# Antibody substitutions against a Parabacteroides RelE/StbE toxin

The antibody Fv covers a mostly helical face of a RelE/StbE family addiction module toxin from Parabacteroides. The heavy chain lies across aliphatic side chains ringed by charged and polar ones, while the light chain reaches toward the N-terminal strand.

Target: MVEIAYRLIWSRPAQKELKAIALYYKKEVSLRVAQSIIEAIQAEARRLIHMPFIGQIEPSLADDPHEYRYLISGHYKIVYHIKKDKIRINNIFDCRQDPDKLKHAIR

Starting Fv: VH: QVQLVQSGAEVKKPGASVKVSCKASGYDFTSYFIHWVRQAPGQGLEWMGYIWPLVGFTKYNEKFKGKATMTSDTSASTAYMELSSLRSDDTAVYYCARGGFGGGAFDYWGQGTTVTVSS VL: DIVMTQSPSTLSASVGDRVTITCKASQSIKLLLAWYQQKPGKAPKLLISDANTLESGVPSRFSGSGSGTEFTLTISSLQPDDFATYFCQQYQSSPLTFGQGTKLEIK

Structure prediction before any mutation:
């Protein structure tokens, strides 16, 4: 029996947020730390290819038609949803930020 | 239009080094990875590694660690690959290619740079 | 390392023929496979990403299928411009690896 093969897609907002994170930590800490943080976020997201439903439901987006879920990497929340065979990473959000900022970023 | 333009062909003696450039245009240079791929004469394609120009983050195919050094100059939108301690079996065409953020296929390629190492 | 094996190594065909090229991965790569076309003295050109997504500007006679470990590239009606070498490539894990190539020749 053939398993469903999922595709991981990084949205443009998520890509922009990864760039901002990388640039922030390179400037404020070091290249080594920035690289470690980005690799950790990417590794956590890549787990979804094997276990797409492992993330918890995102409460701040419960009203949205998409079933948004999240994973945690350090201080970062990786927000995603699944549609058919596609896993779309919507945002990389700082856990310490106001949840209402996430709602506006998505919409 | 997205374009990757590489430096010209090089002829080198064994033991020398060479630095190949890859100038990007038509897109945000810091938003994509630059991969390096080699193709020996009459052979297939071999991935060498990548650089993320935004921060200088690199990853190398273990086979080329110590041989290849990948750098970039964001202000010039240019990626570089330096090959050290050249040997005759380093003779190949070297390509740069743009890879998607977070992984992906190589959607744009440079024209290639032929490096010939002869004794 | 994930080994990519293409078959056949050389394929002879005539204009108008339907051809199929197979690529096998030594372990599952889900859908993370690309197909490239390379003409002599030229850089490879991306045809298909994610196993079956046709790249912009690529003629619709090209198609890709498969998942997991077995993938195919199909050209439904060969044109003179299609005689080239074709490579598959996985991007599931580092090091990224290519198949050895399939040379498609005029009969």
């Amino acid at each position: 029996m053939v398993e469903i093969a999922y595709r991981l897609i990084w949205s443009r907002p998520a890509q922009k947020e990864l760039k901002a994170i990388a640039l922030y930590y390179k400037k404020e800490v070091s290249l080594r730390v920035a690289q470690s943080i980005i690799e950790a976020i990417q590794a956590e997201a890549r787990r979804l290819i094997h276990m797409p439903f492992i993330g918890q439901i995102e409460p701040s987006l419960a009203d949205d038609p998409h079933e948004y879920r999240y994973l945690i990497s350090g201080h970062y929340k990786i927000v995603y949803h699944i549609k058919k065979d596609k896993i779309r990473i919507n945002n990389i959000f700082d856990c310490r930020q106001d949840p209402d900022k996430l709602k506006h970023a998505i919409r | 239009q997205v374009q990757l333009v590489q430096s010209g062909a090089e002829v080198k003696k064994p033991g020398a080094s060479v630095k190949v450039s890859c100038k990007a245009s038509g897109y945000d240079f810091t938003s994509y990875f630059i991969h390096w791929v080699r193709q020996a004469p009459g052979q297939g394609l071999e991935w060498m590694g990548y650089i993320w120009p935004l921060v200088g983050f690199t990853k190398y195919n273990e086979k080329f660690k110590g041989k290849a050094t990948m750098t970039s100059d964001t202000s010039a939108s240019t990626a570089y690959m330096e090959l050290s301690s050249l040997r005759s079996d380093d003779t190949a065409v070297y390509y740069c290619a743009r890879g998607g953020f977070g992984g992906g296929a190589f959607d744009y390629w440079g024209q290639g740079t032929t490096v010939t190492v002869s004794s | 390392d994930i080994v990519m094996t293409q078959s056949p190594s050389t394929l002879s065909a005539s204009v108008g023929d339907r051809v199929t090229i197979t690529c096998k991965a030594s372990q599952s790569i889900k859908l993370l496979l690309a197909w490239y076309q390379q003409k002599p003295g030229k850089a490879p050109k991306l045809l298909i990403s994610d196993a079956n997504t046709l790249e912009s500007g690529v003629p619709s006679r090209f198609s890709g299928s498969g998942s997991g470990t077995e993938f195919t590239l199909t050209i439904s009606s060969l044109q003179p411009d299609d005689f080239a070498t074709y490579f598959c490539q996985q991007y599931q894990s580092s090091p990224l690896t290519f198949g050895q190539g399939t040379k498609l020749e005029i009969k």

All structures, and all gains, losses and ties in binding, are computed rather than measured. Numbering runs sequentially along each chain. Each mutant is built on and compared with the parent, the best design at that point.

## Heavy-chain W52Y

Swapped into the parent, W52Y severely impairs predicted binding. This CDR-H2 tryptophan rests against target Lys19, Ala22 and Ile38. The mutant cannot be placed reliably, but the smaller tyrosine ring plausibly fails to span that patch.

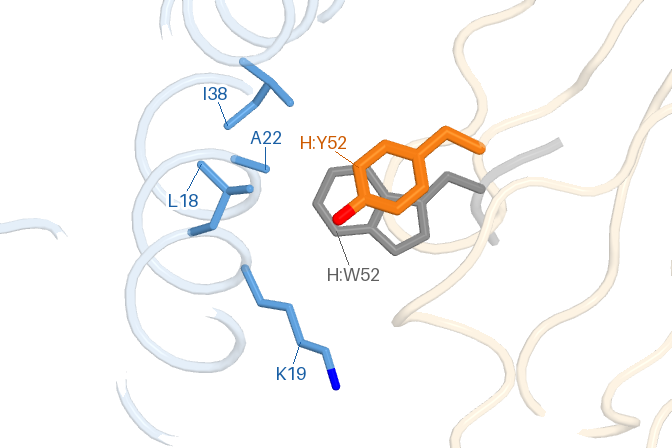
Heavy-chain W52Y, with the old side chain gray, the new one orange, and target Leu18, Lys19, Ala22 and Ile38 blue. These views use one predicted model apiece and draw its polar contacts as dashes; the discussion ignores those that don't recur across predictions.

## Heavy-chain F33A + F57Y + light-chain L31Y

Between F33A + F57Y + L31Y and the parent, the predicted advantage goes to the parent. There, heavy-chain Phe33 grazes target Gln42, heavy-chain Phe57 lies against target Gln35 and Glu39, and light-chain Leu31 meets target Ala5. With no dependable model of the mutant, the loss cannot be apportioned.

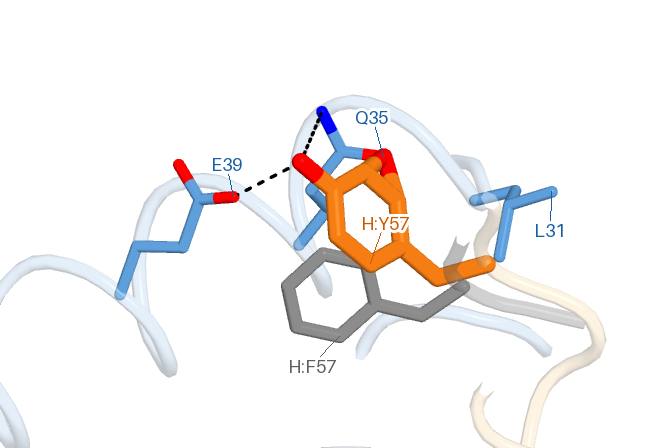
Heavy-chain F57Y beside target Leu31, Gln35 and Glu39.

## Heavy-chain F57L

Following F57L, the complex shows impaired binding in the prediction. No trustworthy structure emerges, though a branched leucine may fit less well than a flat ring along target Gln35 and Glu39.

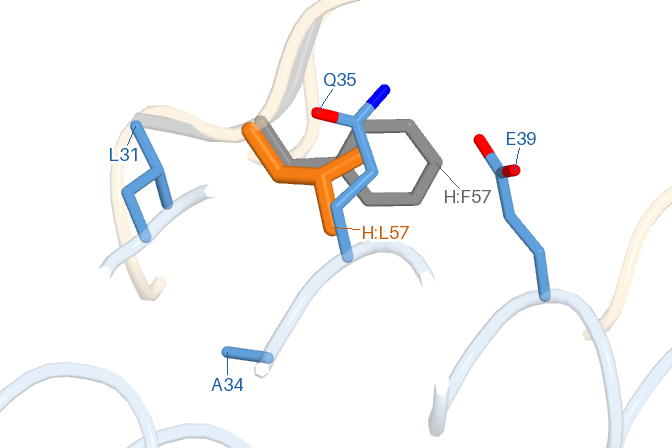
Heavy-chain F57L with target Leu31, Ala34, Gln35 and Glu39.

## Heavy-chain F57Y

On its own, F57Y is predicted to underperform the parent. Its geometry is uncertain, but the ring beside target Gln35 and Glu39 seems to accommodate a hydroxyl poorly. This substitution alone could account for the earlier triple mutant's loss.

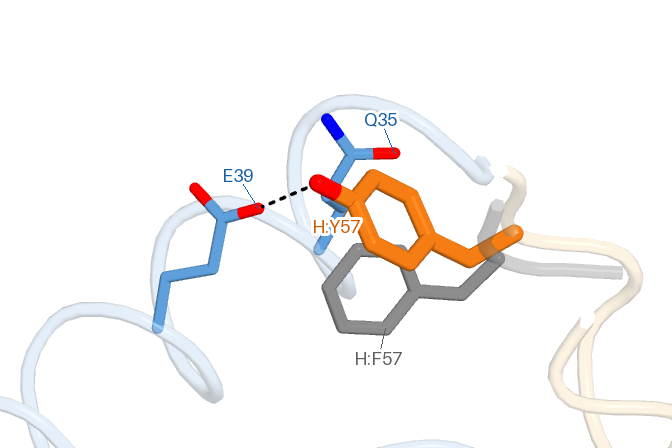
Heavy-chain F57Y near target Gln35 and Glu39.

## Light-chain N52W

The Fv with N52W is predicted to be comparable to the parent. In CDR-L2, asparagine hydrogen-bonds to target Arg7, whereas tryptophan lies along target Glu3, Ile4 and Ala5. The added surface apparently just offsets the lost bond, and the parent stands.

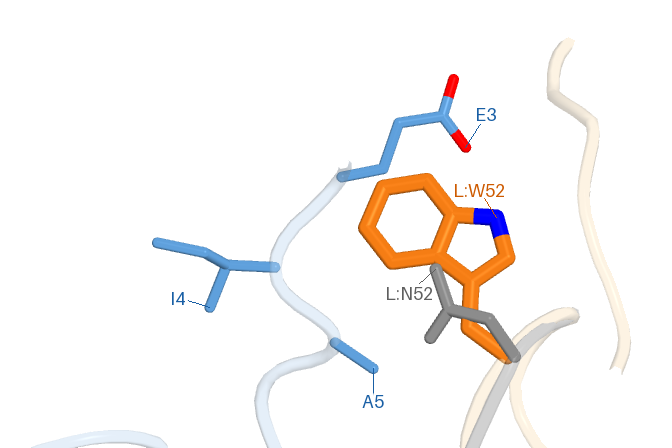
Light-chain N52W by target Glu3, Ile4 and Ala5, with the parent overlaid on the new pose.

## Heavy-chain W52S

After W52S, the Fv is expected to hold the target far more loosely. The mutant has no well-defined placement, but serine offers almost none of the indole's surface to target Lys19, Ala22 and Ile38. As with tyrosine, lost coverage is the likely cause.

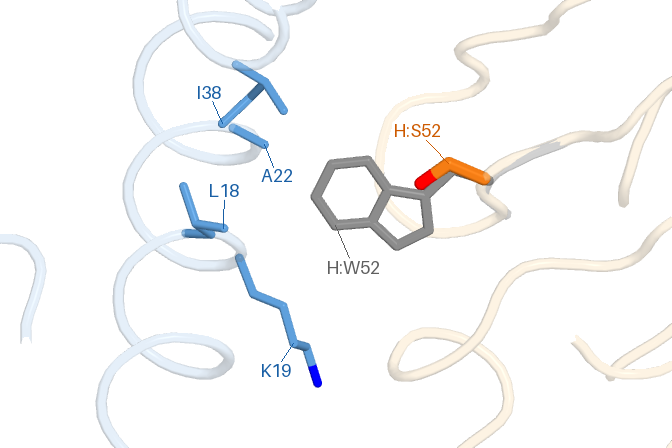
Heavy-chain W52S overlaid on the parent's pose, with target Leu18, Lys19, Ala22 and Ile38.

## Heavy-chain S31Y + light-chain K30H + N52Q

Introduced together, S31Y + K30H + N52Q sharply impair predicted binding. In the parent, heavy-chain Ser31 and light-chain Asn52 hydrogen-bond to target Lys19 and Arg7, respectively. Light-chain Lys30 forms a salt bridge with target Glu3 and leans on Ile49 and His50. Any of these could suffer, and the mutant's model is too uncertain to say which.

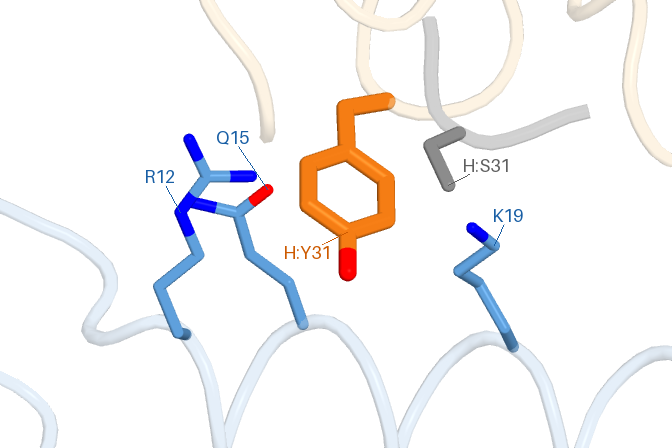
Heavy-chain S31Y with target Arg12, Gln15 and Lys19.

## Heavy-chain F101I

Against the parent, F101I has the predicted advantage and is carried forward. The CDR-H3 phenylalanine contacts target Gln15 and Leu18, while isoleucine makes a backbone hydrogen bond to target Gln42. The smaller side chain may let the loop settle where its main chain can reach that partner.

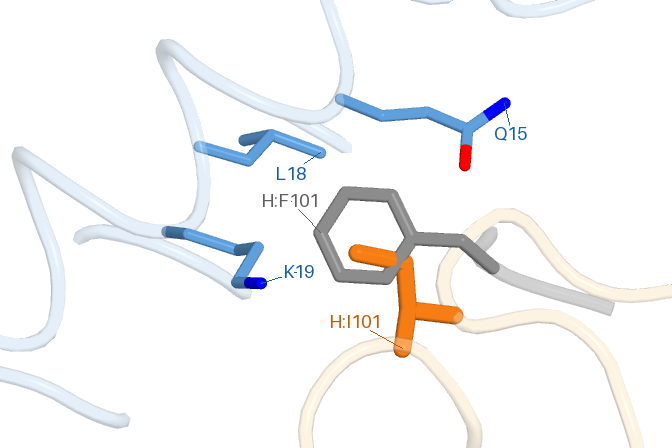
Heavy-chain F101I beside target Gln15, Leu18 and Lys19.

## Heavy-chain F57T

Following F57T, modelled binding falls steeply. In the new parent, heavy-chain Phe57 sits among target Leu31, Ala34, Gln35 and Ile38. The mutant's position is unresolved, but threonine is probably too short and polar for this largely hydrophobic patch.

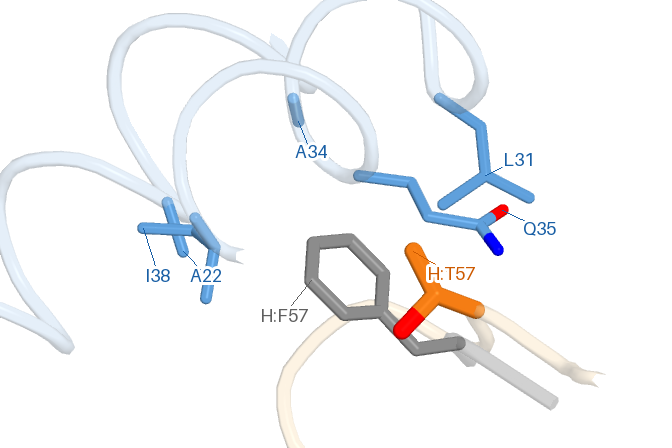
Heavy-chain F57T with target Ala22, Leu31, Ala34, Gln35 and Ile38.

## Heavy-chain F57W

F57W is computed to underperform the parent by a wide margin. No reliable complex shows why, but the patch between target Leu31 and Ile38 may lack room for an indole.

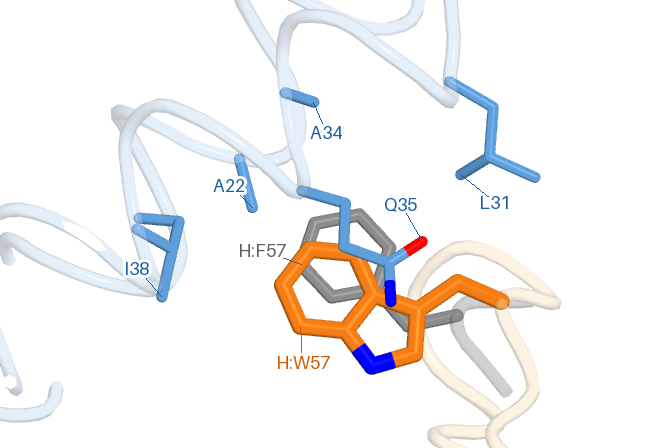
Heavy-chain F57W among target Ala22, Leu31, Ala34, Gln35 and Ile38.

## Heavy-chain W52E + F57T + light-chain S93E

The Fv with W52E + F57T + S93E is a far weaker predicted binder. It loses both heavy-chain rings that meet target Ile38 and cannot be positioned with confidence. Light-chain Ser93 has no consistent contact to lose. Since F57T is already very damaging alone, the effects of the glutamates remain unknown.

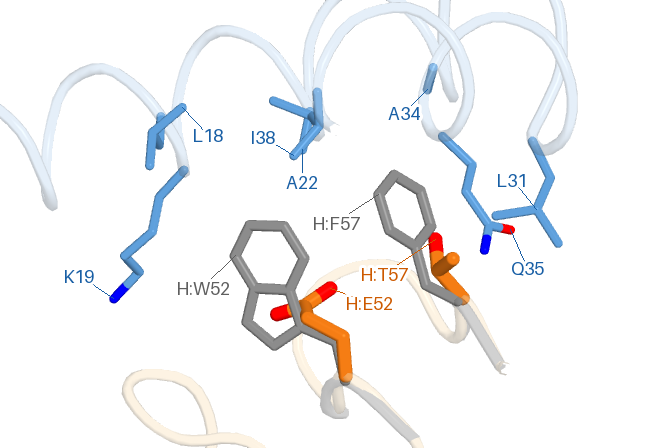
Heavy-chain W52E + F57T overlaid on the parent's pose, near target Lys19, Ala22, Leu31, Gln35 and Ile38.

## Heavy-chain S31D + L54F + F57M

After S31D + L54F + F57M, the Fv is predicted to hold on more tightly and becomes the parent. Heavy-chain Asp31 replaces serine's hydrogen bond to target Lys19 with salt bridges to Arg12 and Lys19, although heavy-chain Asp28 loses its bridge to that lysine. Heavy-chain Phe54 covers target Lys19 and Leu23, as leucine does, and Met57 keeps the contacts with target Gln35 and Ile38.

Elsewhere, heavy-chain Val55 gains target Leu31, and light-chain Leu32 gains target Ile49. Charge pairing is an attractive explanation, but the aspartate is not tested alone.

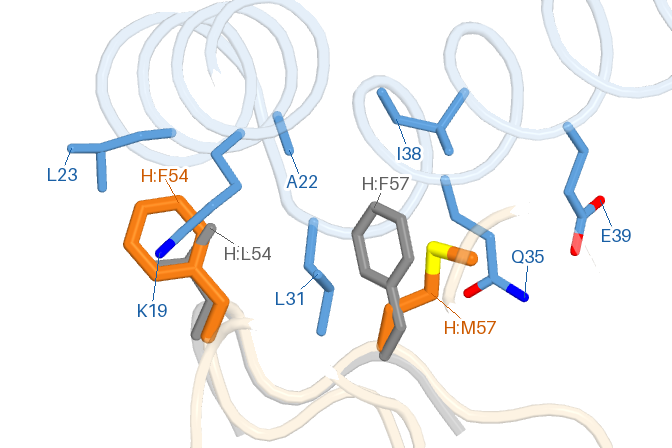
Heavy-chain L54F + F57M with target Lys19, Leu23, Leu31, Gln35 and Ile38.

## Heavy-chain M57F

Swapped into this parent, M57F leaves predicted binding about the same, so methionine stays. The ring adds target Ala22, Leu31 and Ala34 to its contacts, but heavy-chain Trp52 loses target Ile38, heavy-chain Val55 loses target Leu31, and light-chain Leu32 loses target Ile49. The tie suggests that the preceding gain owes more to S31D, L54F or both.

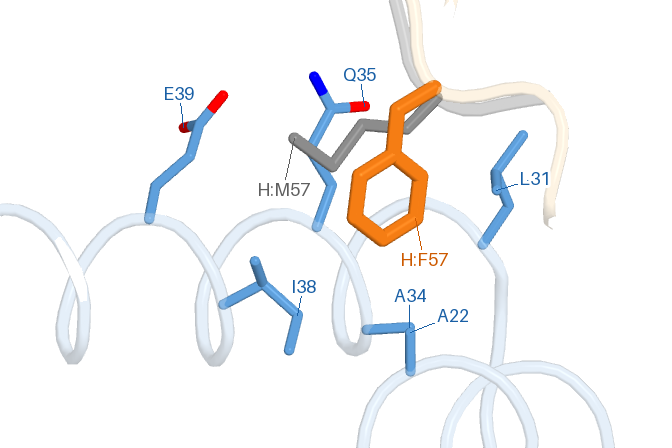
Heavy-chain M57F amid target Ala22, Leu31, Ala34, Gln35 and Ile38.

## Light-chain N52F

Between N52F and the parent, the predicted advantage goes to the mutant, which is kept. Phenylalanine trades the hydrogen bond to target Arg7 for nonpolar contact with Val2 and Ala5. Heavy-chain Tyr50 gains hydrogen bonds to target Gln35 and Glu39, and heavy-chain Met57 reaches target Ala34, while light-chain Leu31 and Leu32 release target Ala5 and Ile49.

The benefit may therefore involve a shift of the whole Fv. Tryptophan only ties here, though in a different parent, so an aromatic ring is no guarantee.

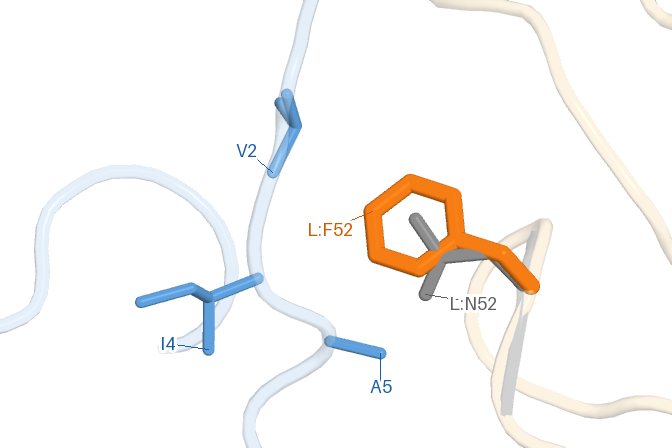
Light-chain N52F by target Val2, Ile4 and Ala5, with the parent overlaid on the new pose.

## Heavy-chain F54W

Following F54W, computed binding is essentially unchanged, and phenylalanine stays. Both rings cover target Lys19 and Leu23. Tryptophan adds a hydrogen bond to that lysine's backbone, which may merely replace one to water.

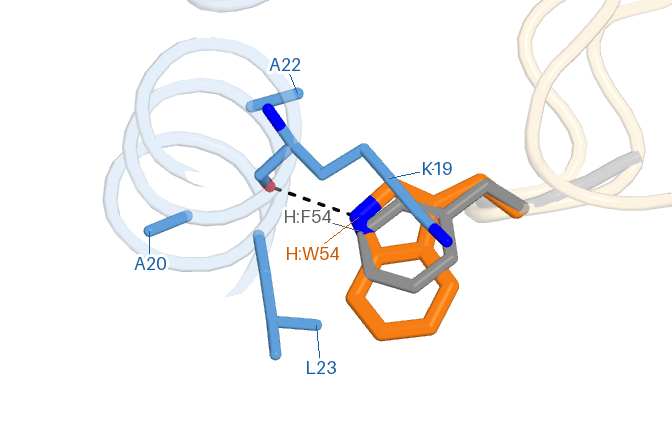
Heavy-chain F54W with target Lys19, Ala20, Ala22 and Leu23.

## Light-chain T53N

T53N is predicted to outperform the parent and is retained. Threonine only brushes target Arg7, whereas asparagine lies against it and hydrogen-bonds to the backbone of target Tyr6. The backbone of light-chain Leu54 also gains a bond to that arginine. The amide's longer reach plausibly ties CDR-L2 to this stretch.

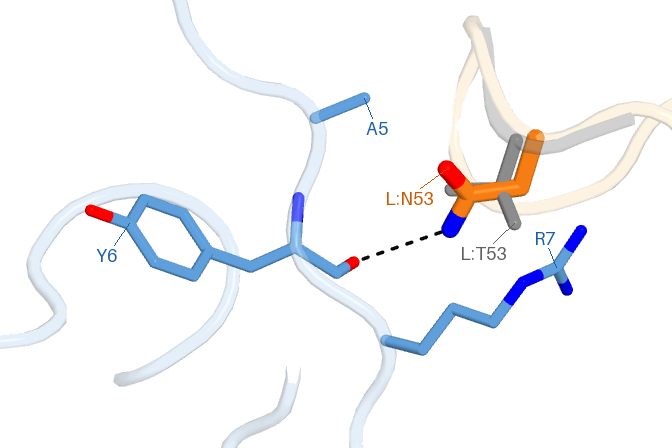
Light-chain T53N beside target Ala5, Tyr6 and Arg7.

## Heavy-chain T30D

The Fv with T30D is a comparable predicted binder, and threonine stays. Its hydrogen bond to target Lys19 gives way to a glancing contact from aspartate. With heavy-chain Asp31 already pairing with that lysine, another carboxylate may have little to add.

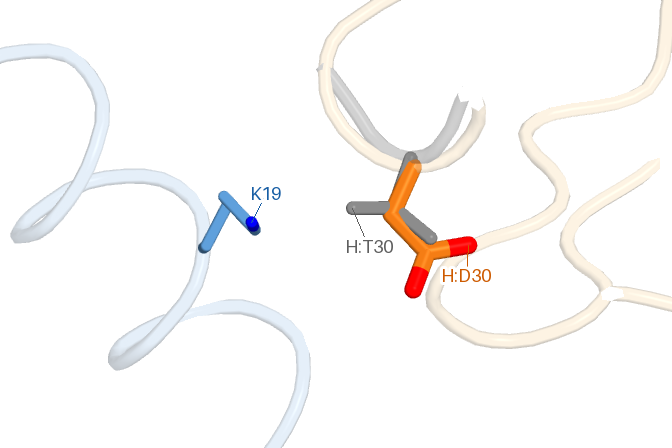
Heavy-chain T30D near target Lys19.

## Heavy-chain F54G

After F54G, the Fv is expected to hold on far more loosely. The ring's coverage of target Lys19 and Leu23 disappears, and glycine only skims Leu23 and Lys26. Heavy-chain Tyr50 loses its hydrogen bonds to the target, and heavy-chain Val55 its packing against target Lys26. New contacts, including a salt bridge from heavy-chain Asp31 to target Lys16, apparently cannot make up for the missing bulk.

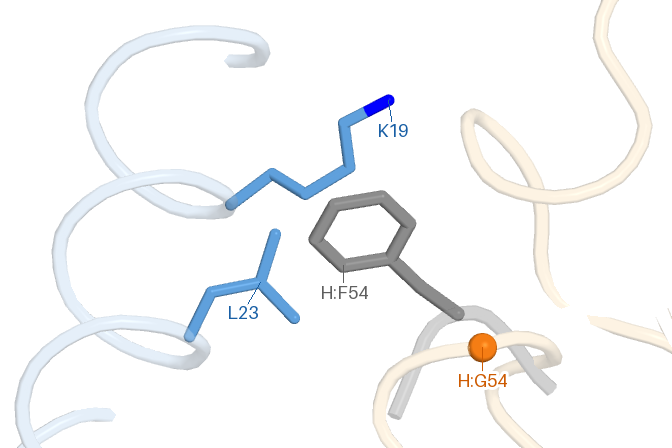
Heavy-chain F54G with target Lys19 and Leu23.

## What this target wants from a binder

The best design carries heavy-chain S31D + L54F + F57M + F101I and light-chain N52F + T53N, and its predicted binding is far better than that of the starting Fv.

Final Fv: VH: QVQLVQSGAEVKKPGASVKVSCKASGYDFTDYFIHWVRQAPGQGLEWMGYIWPFVGMTKYNEKFKGKATMTSDTSASTAYMELSSLRSDDTAVYYCARGGIGGGAFDYWGQGTTVTVSS VL: DIVMTQSPSTLSASVGDRVTITCKASQSIKLLLAWYQQKPGKAPKLLISDAFNLESGVPSRFSGSGSGTEFTLTISSLQPDDFATYFCQQYQSSPLTFGQGTKLEIK

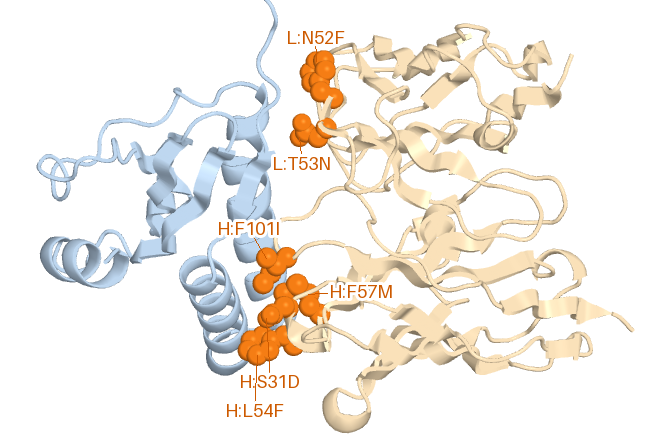
The final complex, with the target pale blue, the Fv pale orange, and side chains that differ from the start as orange spheres.

The predictions favor a hydrophobic CDR-H2 against the helices: tryptophan at heavy-chain 52, phenylalanine or tryptophan at 54, and methionine or phenylalanine at 57. They prefer isoleucine to phenylalanine at heavy-chain 101. Aspartate at heavy-chain 31 complements target Arg12 and Lys19, though its separate contribution is unknown. Along the target's N-terminal segment, they favor phenylalanine at light-chain 52 and a hydrogen-bonding asparagine at 53.

In the heavy chain, they argue against shrinking Trp52, removing the side chain at 54, or placing threonine, leucine, tyrosine or tryptophan at 57, where shape appears to matter as well as hydrophobicity.